Client: The target is bacterial ribonuclease P protein component, and the site mixes positively charged side chains with exposed aromatic rings. How does a small helical binder satisfy both?

Target: MGLSPAKERFCFPKRLVIKKSREFNLVFRQGKRFGGCGFSLVFLENGYGFSRIGISVNRRIKGAVRRNRIKRIIRESFRLNRKIYPQCADLVFVVWPDFDLRSPAEITAAVAKINGFDPAEK

Starting binder: NEEAFLEYAYQVLNRFKDALEAGASEEERDAYTDRFFYLRELARENGIDPEAFQQVFAKFELLVVLFDDD

Co-folded model of the target and the binder:
Amino acid sequence: MGLSPAKERFCFPKRLVIKKSREFNLVFRQGKRFGGCGFSLVFLENGYGFSRIGISVNRRIKGAVRRNRIKRIIRESFRLNRKIYPQCADLVFVVWPDFDLRSPAEITAAVAKINGFDPAEK
Amino acid sequence: NEEAFLEYAYQVLNRFKDALEAGASEEERDAYTDRFFYLRELARENGIDPEAFQQVFAKFELLVVLFDDD
């Protein structure tokens, strides 16, 4: 059985894609997706010599202090734990209201679990 | 059945996209978000192919990311 008619009609809004980074759209369309407890992580290998991180905190999570804190701990996890994350990839965290991780260490543990992470470094 | 469920889910996705492009209120956007989380629970409970539903949910998440202010 083929695709549903509704699926065939779906296309992403071109107007907002132009206003948002092309890289976010590309990461979501081609990247590898993982679901965590209260967040999603999507990443796509890039052609740069470094990784980049984007963080979308759902607007239902209220309070500038809380929203900025969530961004900070995710960024800190990324910076401190490079070997858990791909080195040359664009990464996007999507944070949902049931997110309850409170420290960079908790973020690192959650990400490691999603990857089936075993630090099989050298 | 699975085909009808997925068709419905994509219809809701298209309505969400249209509402976002039309400037949907925060309440309307929240209602769509609640609907997609409910659909995910329902898909699991009714044995809908997880990969097929994940395609719908991923598109929903992208719409949220593109339209959210941060």
């Amino acid at each position: 059985m083929g695709l549903s008619p509704a699926k065939e009609r779906f296309c992403f809004p071109k107007r907002l894609v132009i206003k948002k980074s092309r890289e976010f759209n590309l990461v979501f369309r081609q990247g590898k997706r993982f679901g965590g407890c209260g967040f999603s992580l999507v990443f796509l290998e890039n052609g740069y010599g470094f990784s980049r991180i984007g963080i979308s905190v759902n607007r239902r999570i209220k309070g500038a202090v809380r929203r900025n804190r969530i961004k900070r701990i995710i960024r800190e996890s990324f910076r401190l734990n490079r070997k858990i994350y791909p080195q040359c990839a664009d990464l996007v965290f999507v944070v949902w209201p049931d997110f309850d991780l409170r420290s960079p260490a908790e973020i690192t543990a959650a990400v490691a679990k999603i990857n089936g992470f075993d630090p099989a470094e050298k | 059945n699975e085909e009808a469920f997925l068709e419905y889910a994509y219809q809701v996705l298209n309505r969400f996209k249209d509402a976002l492009e039309a400037g949907a209120s925060e309440e309307e956007r929240d209602a769509y978000t609640d609907r997609f989380f409910y659909l995910r629970e329902l898909a699991r409970e009714n044995g809908i192919d997880p990969e097929a539903f994940q395609q719908v949910f991923a598109k929903f998440e992208l719409l949220v990311v593109l339209f959210d202010d941060d």

Consultant: The problem is to cover greasy surface without leaving buried charges unpaired. All structures and binding outcomes here come from computation rather than experiment. Each variant changes the binder and is compared with the working design, the best so far.

Client: What happens with Lys59 to Leu and Val65 to Phe, on the third helix?

Consultant: The variant is a poorer predicted binder. Lys59 lay against the target's Phe10 and Phe12, and Val65 nestled among its Phe24, Phe28, Ser56 and Val94. A ring may crowd that spot, but the variant has no reliable placement, and either change could be responsible.

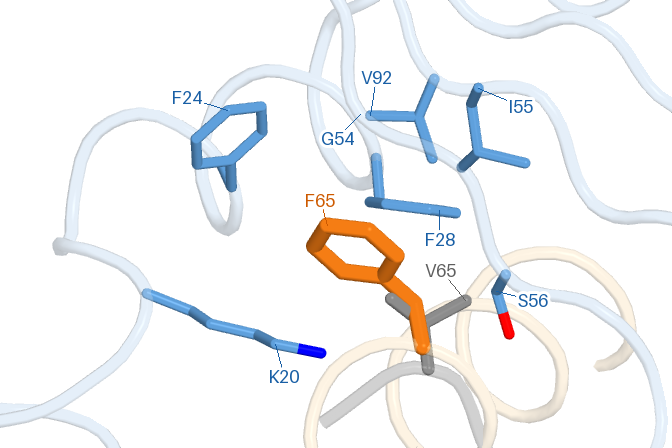
Val65 to Phe near the target's Phe24, Phe28 and Ser56, with the old side chain gray, the new one orange and target residues blue. The close-ups each come from a single predicted structure, whose polar contacts are dashed; the text counts only contacts that most of the models share.

Client: And Glu61 to Gln with Leu62 to Phe?

Consultant: That gives a far poorer predicted binder, with uncertain docking. Glu61 formed a salt bridge with the target's Arg33 and hydrogen bonds with its Ser40 and Trp96, while Leu62 touched its Phe12 and Phe28. Glutamine gives up the charge, a plausible cost, though the added bulk at 62 may also matter.

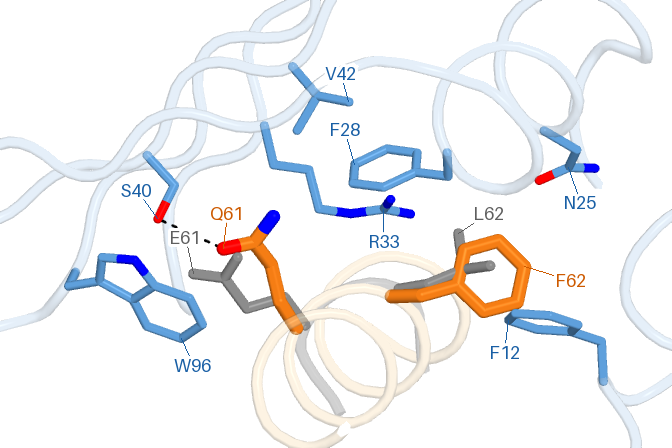
Glu61 to Gln and Leu62 to Phe, with the target's Phe28, Arg33, Ser40 and Trp96.

Client: What about Glu26 to Lys and Arg40 to Lys on the second helix, plus Leu62 to Arg?

Consultant: This is a better predicted binder and becomes the working design. Lys26 and Arg62 lie against the target's Arg59 and Arg29 respectively, despite the like charges, and Lys40 grazes its Asp98. The binder's Thr33 gains contact with the target's Arg60 and Trp96, while the first helix loses some contacts. Improved seating of the second helix may outweigh the repulsion, but no single change can take the credit.

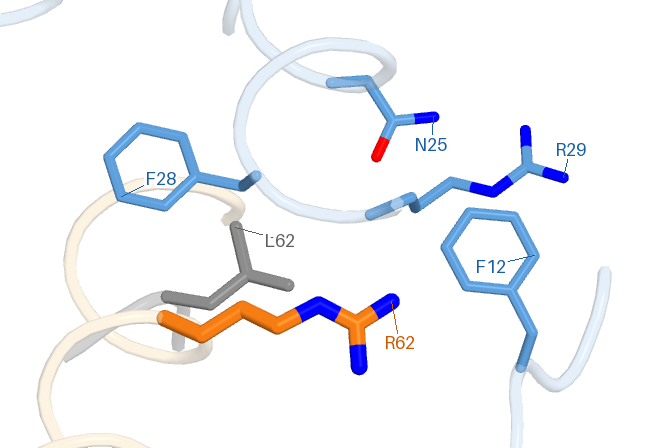
Leu62 to Arg beside the target's Phe28 and Arg29.

Client: How do Thr33 to Val and Asp68 to Ala fare?

Consultant: They make a far poorer predicted binder. The binder shifts, and Val33 only brushes the target's Arg60 and Trp96, where threonine packed. Ala68, in the tail, loses aspartate's light contacts around the target's Lys20 and Arg59. Both changes remove polar groups near positive charges, which may be the cost.

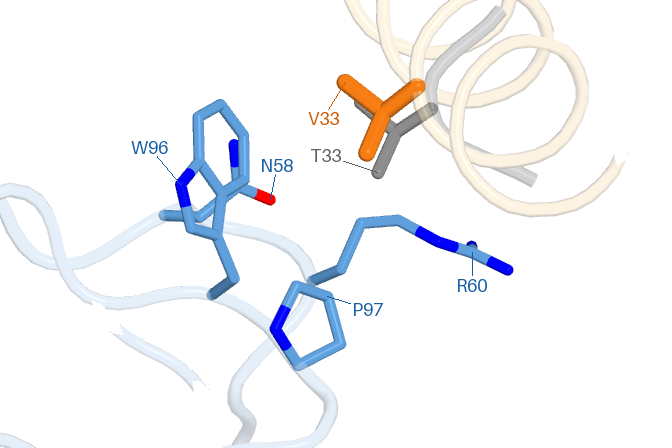
Thr33 to Val near the target's Arg60 and Trp96.

Client: What does Phe37 to Met do on the second helix?

Consultant: It yields a far better predicted binder, so Met37 is carried forward. Both side chains touch the target's Trp96, Pro97 and Asp98, but the binder repositions and its Asp30 gains a salt bridge with the target's Arg60. Flexible methionine probably fits this surface more easily than a rigid ring.

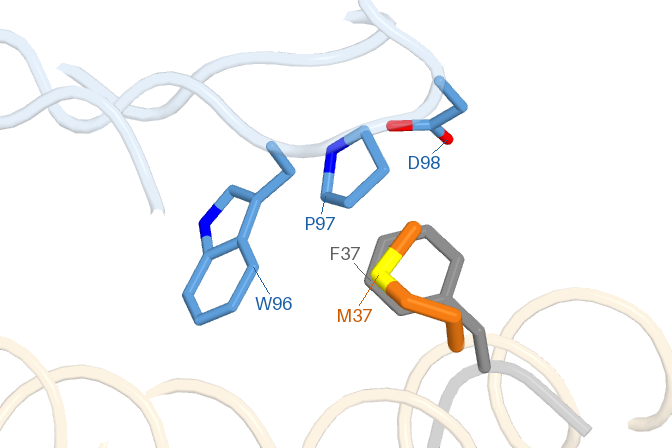
Phe37 to Met against the target's Trp96, Pro97 and Asp98.

Client: And Asp70 to Asn, at the tail's end?

Consultant: The result is a poorer predicted binder. Aspartate only skimmed the target's Ile55, and asparagine has no lasting partner. The binder's Val65 also loses touch with the target's Ser56. Weaker attraction to a positive surface could explain it.

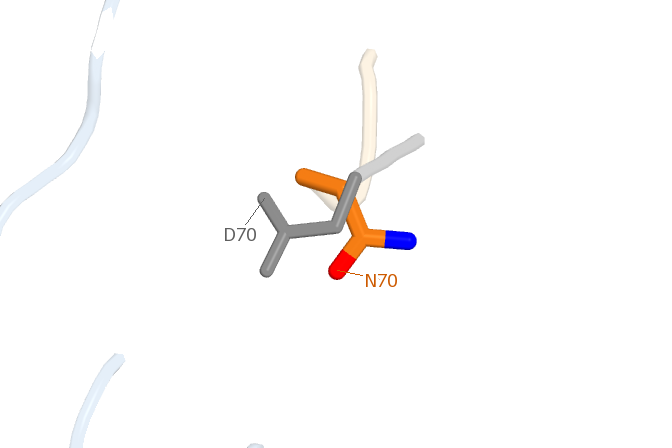
Asp70 to Asn, with the old binder overlaid on the new pose and no target residue close enough to draw.

Client: What about Asn1 to Ser?

Consultant: It is neither a better nor a poorer predicted binder, so Asn1 stays. Neither residue at this end of the chain holds onto the target.

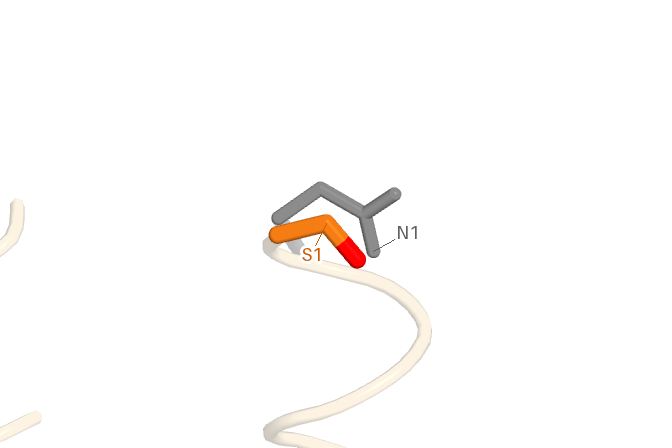
Asn1 to Ser, with no target residue near enough to show.

Client: Suppose Lys40 goes back to Arg?

Consultant: That variant is a poorer predicted binder. Either residue forms a salt bridge with the target's Asp98, but with arginine the binder's Met37 loses contact with that aspartate, and its Gln54 loses a hydrogen bond to the target's Arg33. The broader arginine tip may disturb the fit.

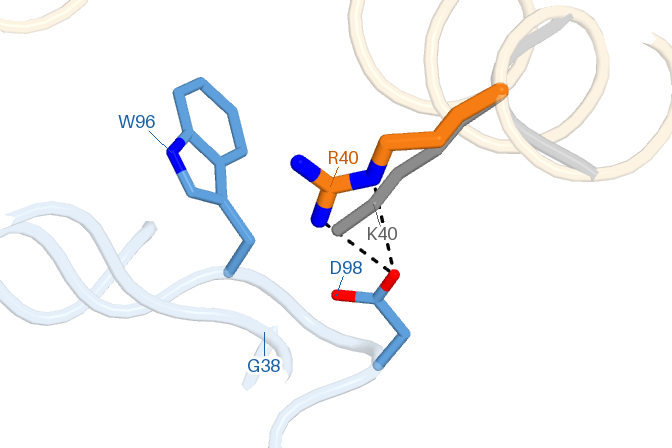
Lys40 to Arg near the target's Asp98, with the old binder overlaid on the new pose.

Client: How about Val64 to Met with Val65 to Glu?

Consultant: Together they give a far poorer predicted binder, with no dependable pose. Val64 rested on the target's Trp96, and Val65 on the greasy patch around its Phe28 and Val94. Burying a carboxylate there is probably costly, though methionine may contribute.

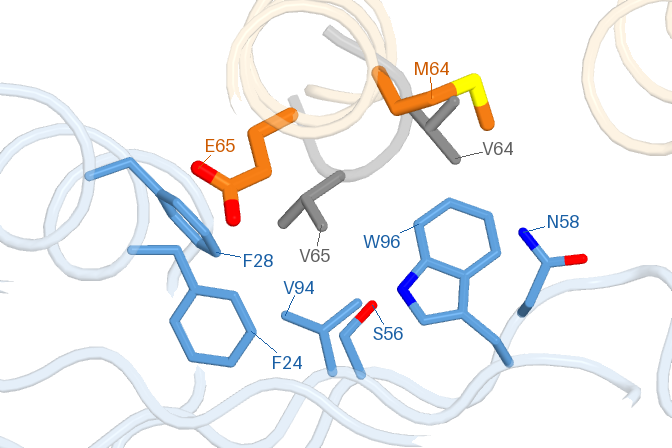
Val64 to Met and Val65 to Glu, overlaid on the earlier design's pose near the target's Phe28, Val94 and Trp96.

Client: And Asp68 to Ala with Asp69 to Asn?

Consultant: This pair makes a far poorer predicted binder. Asp68 lay against the target's Arg59, and alanine loses that contact. Position 69 has no stable partner either way. Removing negative charge from the tail likely weakens its attraction to the site.

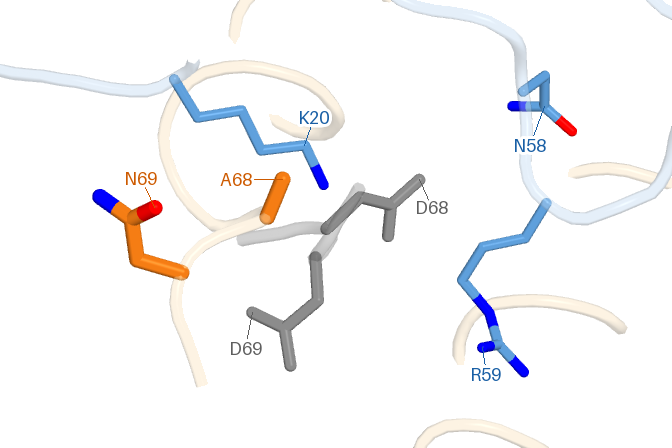
Asp68 to Ala and Asp69 to Asn near the target's Lys20 and Arg59.

Client: What follows from Arg62 to Leu, Val65 to Thr and Asp68 to Gln?

Consultant: A far poorer predicted binder follows. Leu62 keeps the target's Phe28 but loses its Arg29, and Thr65 loses its Phe24 and Ser56. Gln68 trades contact with the target's Arg59 for a hydrogen bond to its Ser56. A hydroxyl in the greasy patch and a less acidic tail are both suspects.

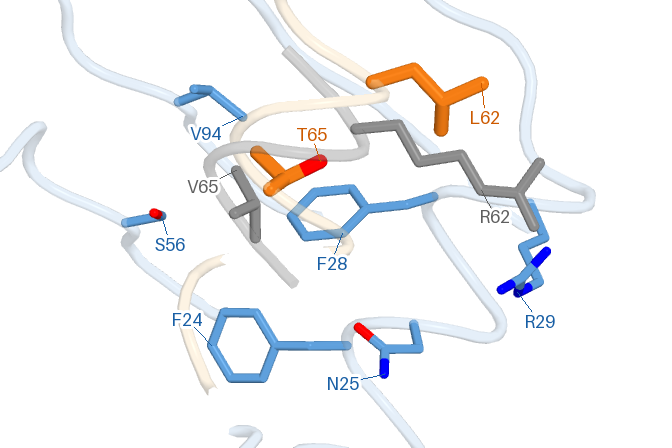
Arg62 to Leu and Val65 to Thr, with the target's Phe24, Phe28, Arg29 and Val94.

Client: What about Gln54 to Lys, on the third helix?

Consultant: With lysine it is a poorer predicted binder. Glutamine hydrogen bonded to the target's Arg33, which lysine scarcely reaches. Placing a positive charge beside that arginine is probably unfavorable.

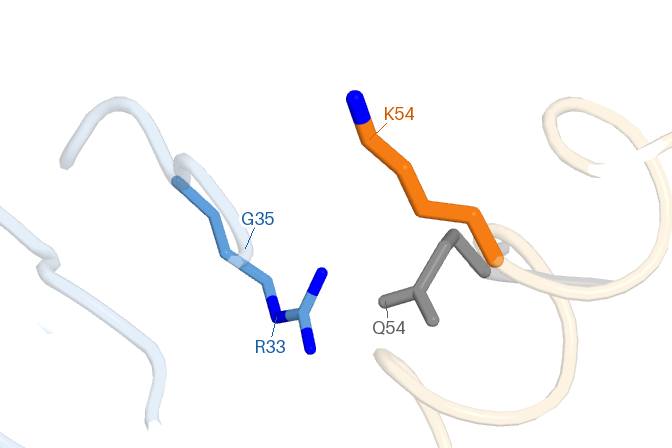
Gln54 to Lys beside the target's Arg33 and Gly35.

Client: And Glu61 to Tyr?

Consultant: This change alone makes a far poorer predicted binder, with no trustworthy placement. Glutamate packed against the target's Phe28, Val94 and Trp96 while bonding to its Arg33, Ser40 and Trp96. Tyrosine can hydrogen bond, but it is bulky and lacks the charge.

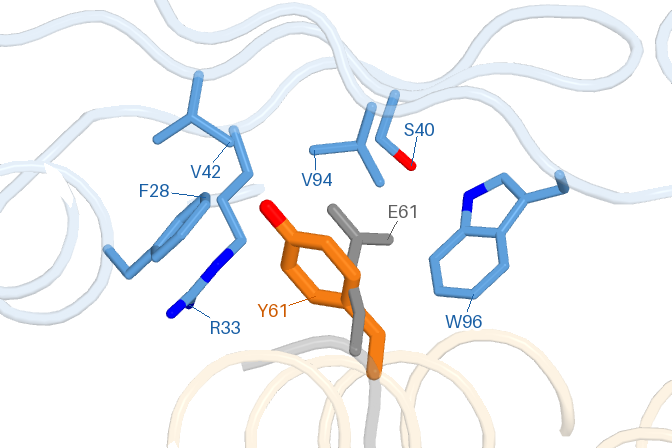
Glu61 to Tyr among the target's Arg33, Ser40 and Trp96.

Client: How does Glu61 to Ile compare?

Consultant: It too is a far poorer predicted binder than the working design, and its docking is unresolved. Isoleucine could suit the greasy neighbors but offers nothing to the target's Arg33 or Ser40. The pocket appears to need glutamate's polar bonds.

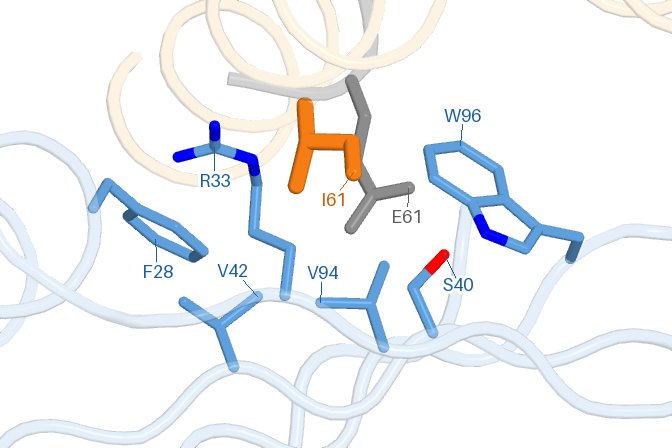
Glu61 to Ile among the target's Arg33, Ser40 and Val94.

Client: What if Lys26 to Phe accompanies Glu61 to Ile?

Consultant: The combination is a far poorer predicted binder, again without a reliable pose. Phenylalanine removes a like charge beside the target's Arg59, but any benefit fails to offset Ile61, which is damaging by itself.

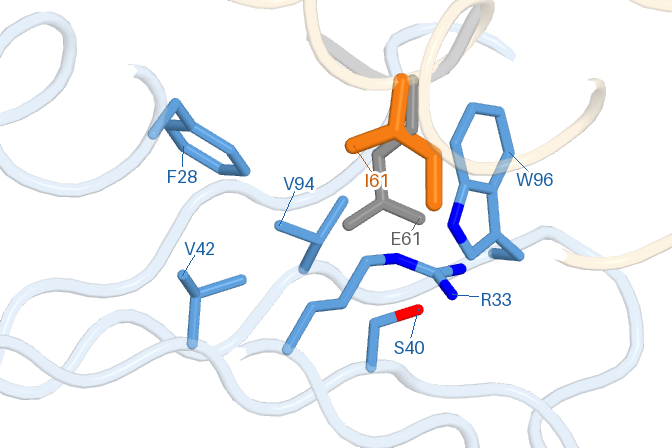
Glu61 to Ile near the target's Arg33 and Trp96, with the variant overlaid on the earlier design's pose.

Client: What about Arg29 to Gln on the second helix, with Ala58 to Gly on the third?

Consultant: This variant is a better predicted binder, and both changes are kept. Arg29 had no steady partner, whereas Gln29 grazes the target's Arg59. Gly58 touches the target's Arg33 more lightly than alanine did, and the binder's Gln54 gains a backbone hydrogen bond to that arginine. Less positive charge or more room may help, but the two effects cannot be separated.

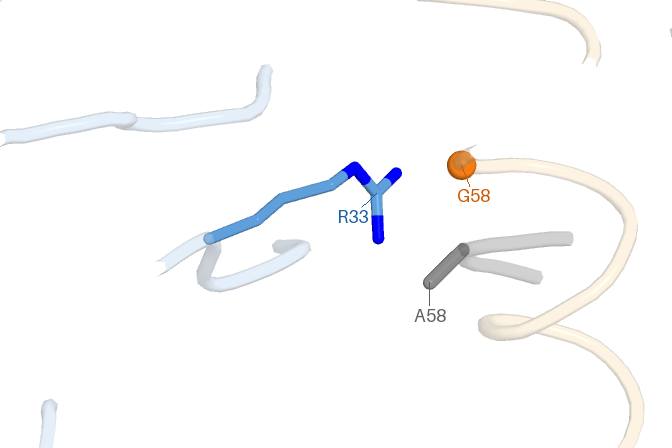
Ala58 to Gly beside the target's Arg33.

Client: And Lys17 to Ile, Asp30 to Ser and Glu61 to Leu?

Consultant: They produce a far poorer predicted binder that finds no convincing placement. Lys17 only brushed the target's Cys11, but Asp30 formed salt bridges with its Arg59 and Arg60, and Glu61 with its Arg33. Losing those acids is the likeliest cause.

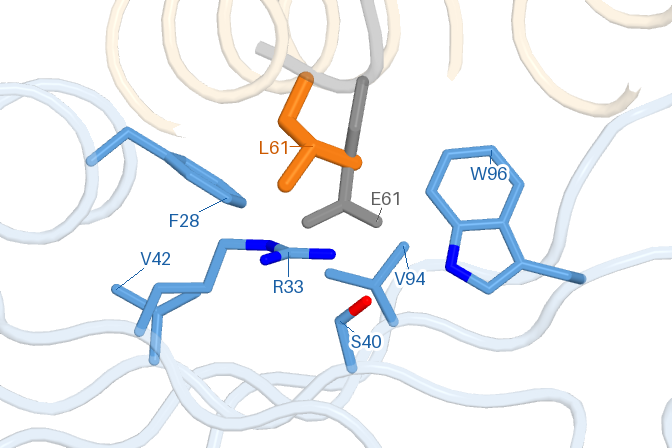
Glu61 to Leu among the target's Arg33, Ser40 and Trp96.

Client: How do Met37 to Tyr and Asp68 to Ala turn out?

Consultant: The pair is a far poorer predicted binder. The binder shifts, and Tyr37 hydrogen bonds to the target's Asp98 but loses its Trp96. Ala68 gives up a salt bridge to the target's Arg59 and a backbone hydrogen bond with its Lys20. Either loss could account for the decline.

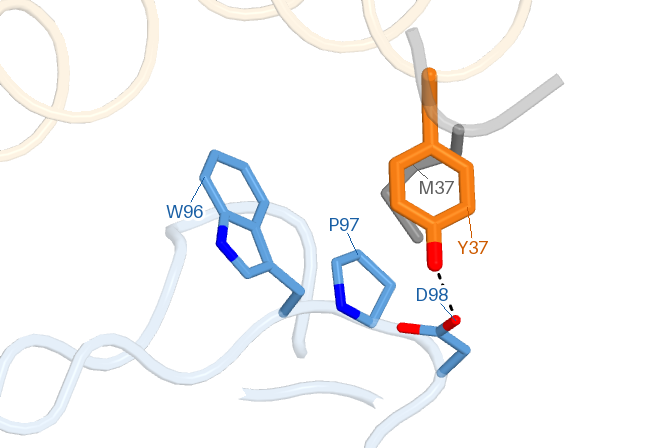
Met37 to Tyr near the target's Trp96, Pro97 and Asp98.

Client: What does Gln54 to Gly do?

Consultant: It is an about equally good predicted binder, so Gln54 stays. Glycine loses the hydrogen bonds to the target's Arg33, which suggests they are dispensable and that lysine's problem here was its charge or size.

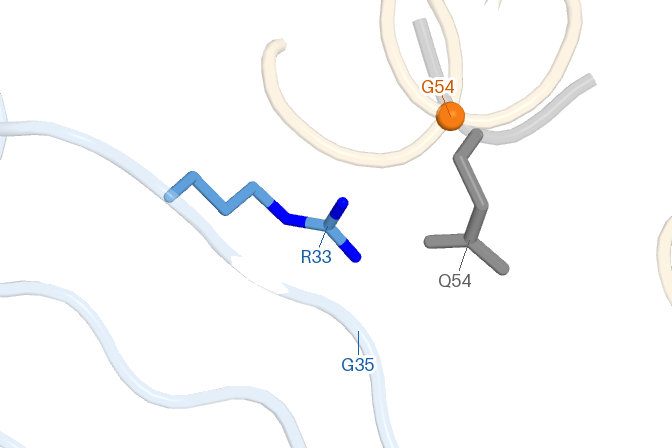
Gln54 to Gly beside the target's Arg33 and Gly35.

Client: Which design is best overall?

Consultant: The one carrying Lys26, Gln29, Met37, Lys40, Gly58 and Arg62 is a far better predicted binder than the start, with a confidently modelled interface.

Final binder: NEEAFLEYAYQVLNRFKDALEAGASKEEQDAYTDRFMYLKELARENGIDPEAFQQVFGKFERLVVLFDDD

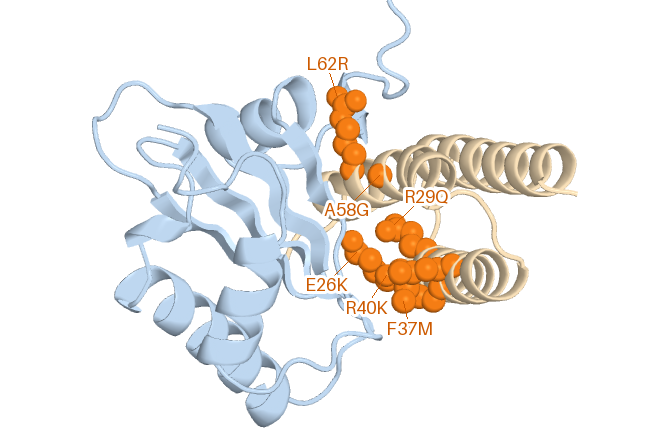
The final complex, with the target pale blue, the binder pale orange and side chains that differ from the start as orange spheres.

Client: So what does this target want?

Consultant: The predictions favor acids facing its positive charges, with compact or flexible greasy side chains in between. The clearest preference is for the binder's Glu61, bonded to the target's Arg33, Ser40 and Trp96. They also favor an acidic tail, with Asp68 and Asp70 meeting the target's Arg59 and Arg67, although Asp68 only ever changes alongside other residues. The binder's Asp30 and Asp34 pair with the target's Arg60, and at 40 lysine is preferred to arginine opposite the target's Asp98.

For packing, the predictions favor methionine at 37 against the target's Trp96 and Pro97 and, less certainly, valine at 65 against its Phe28 and Val94. They argue against neutral replacements at 61, rings at 37, lysine at 54 and stripping charge from the tail, and probably against bulky or polar side chains at 65.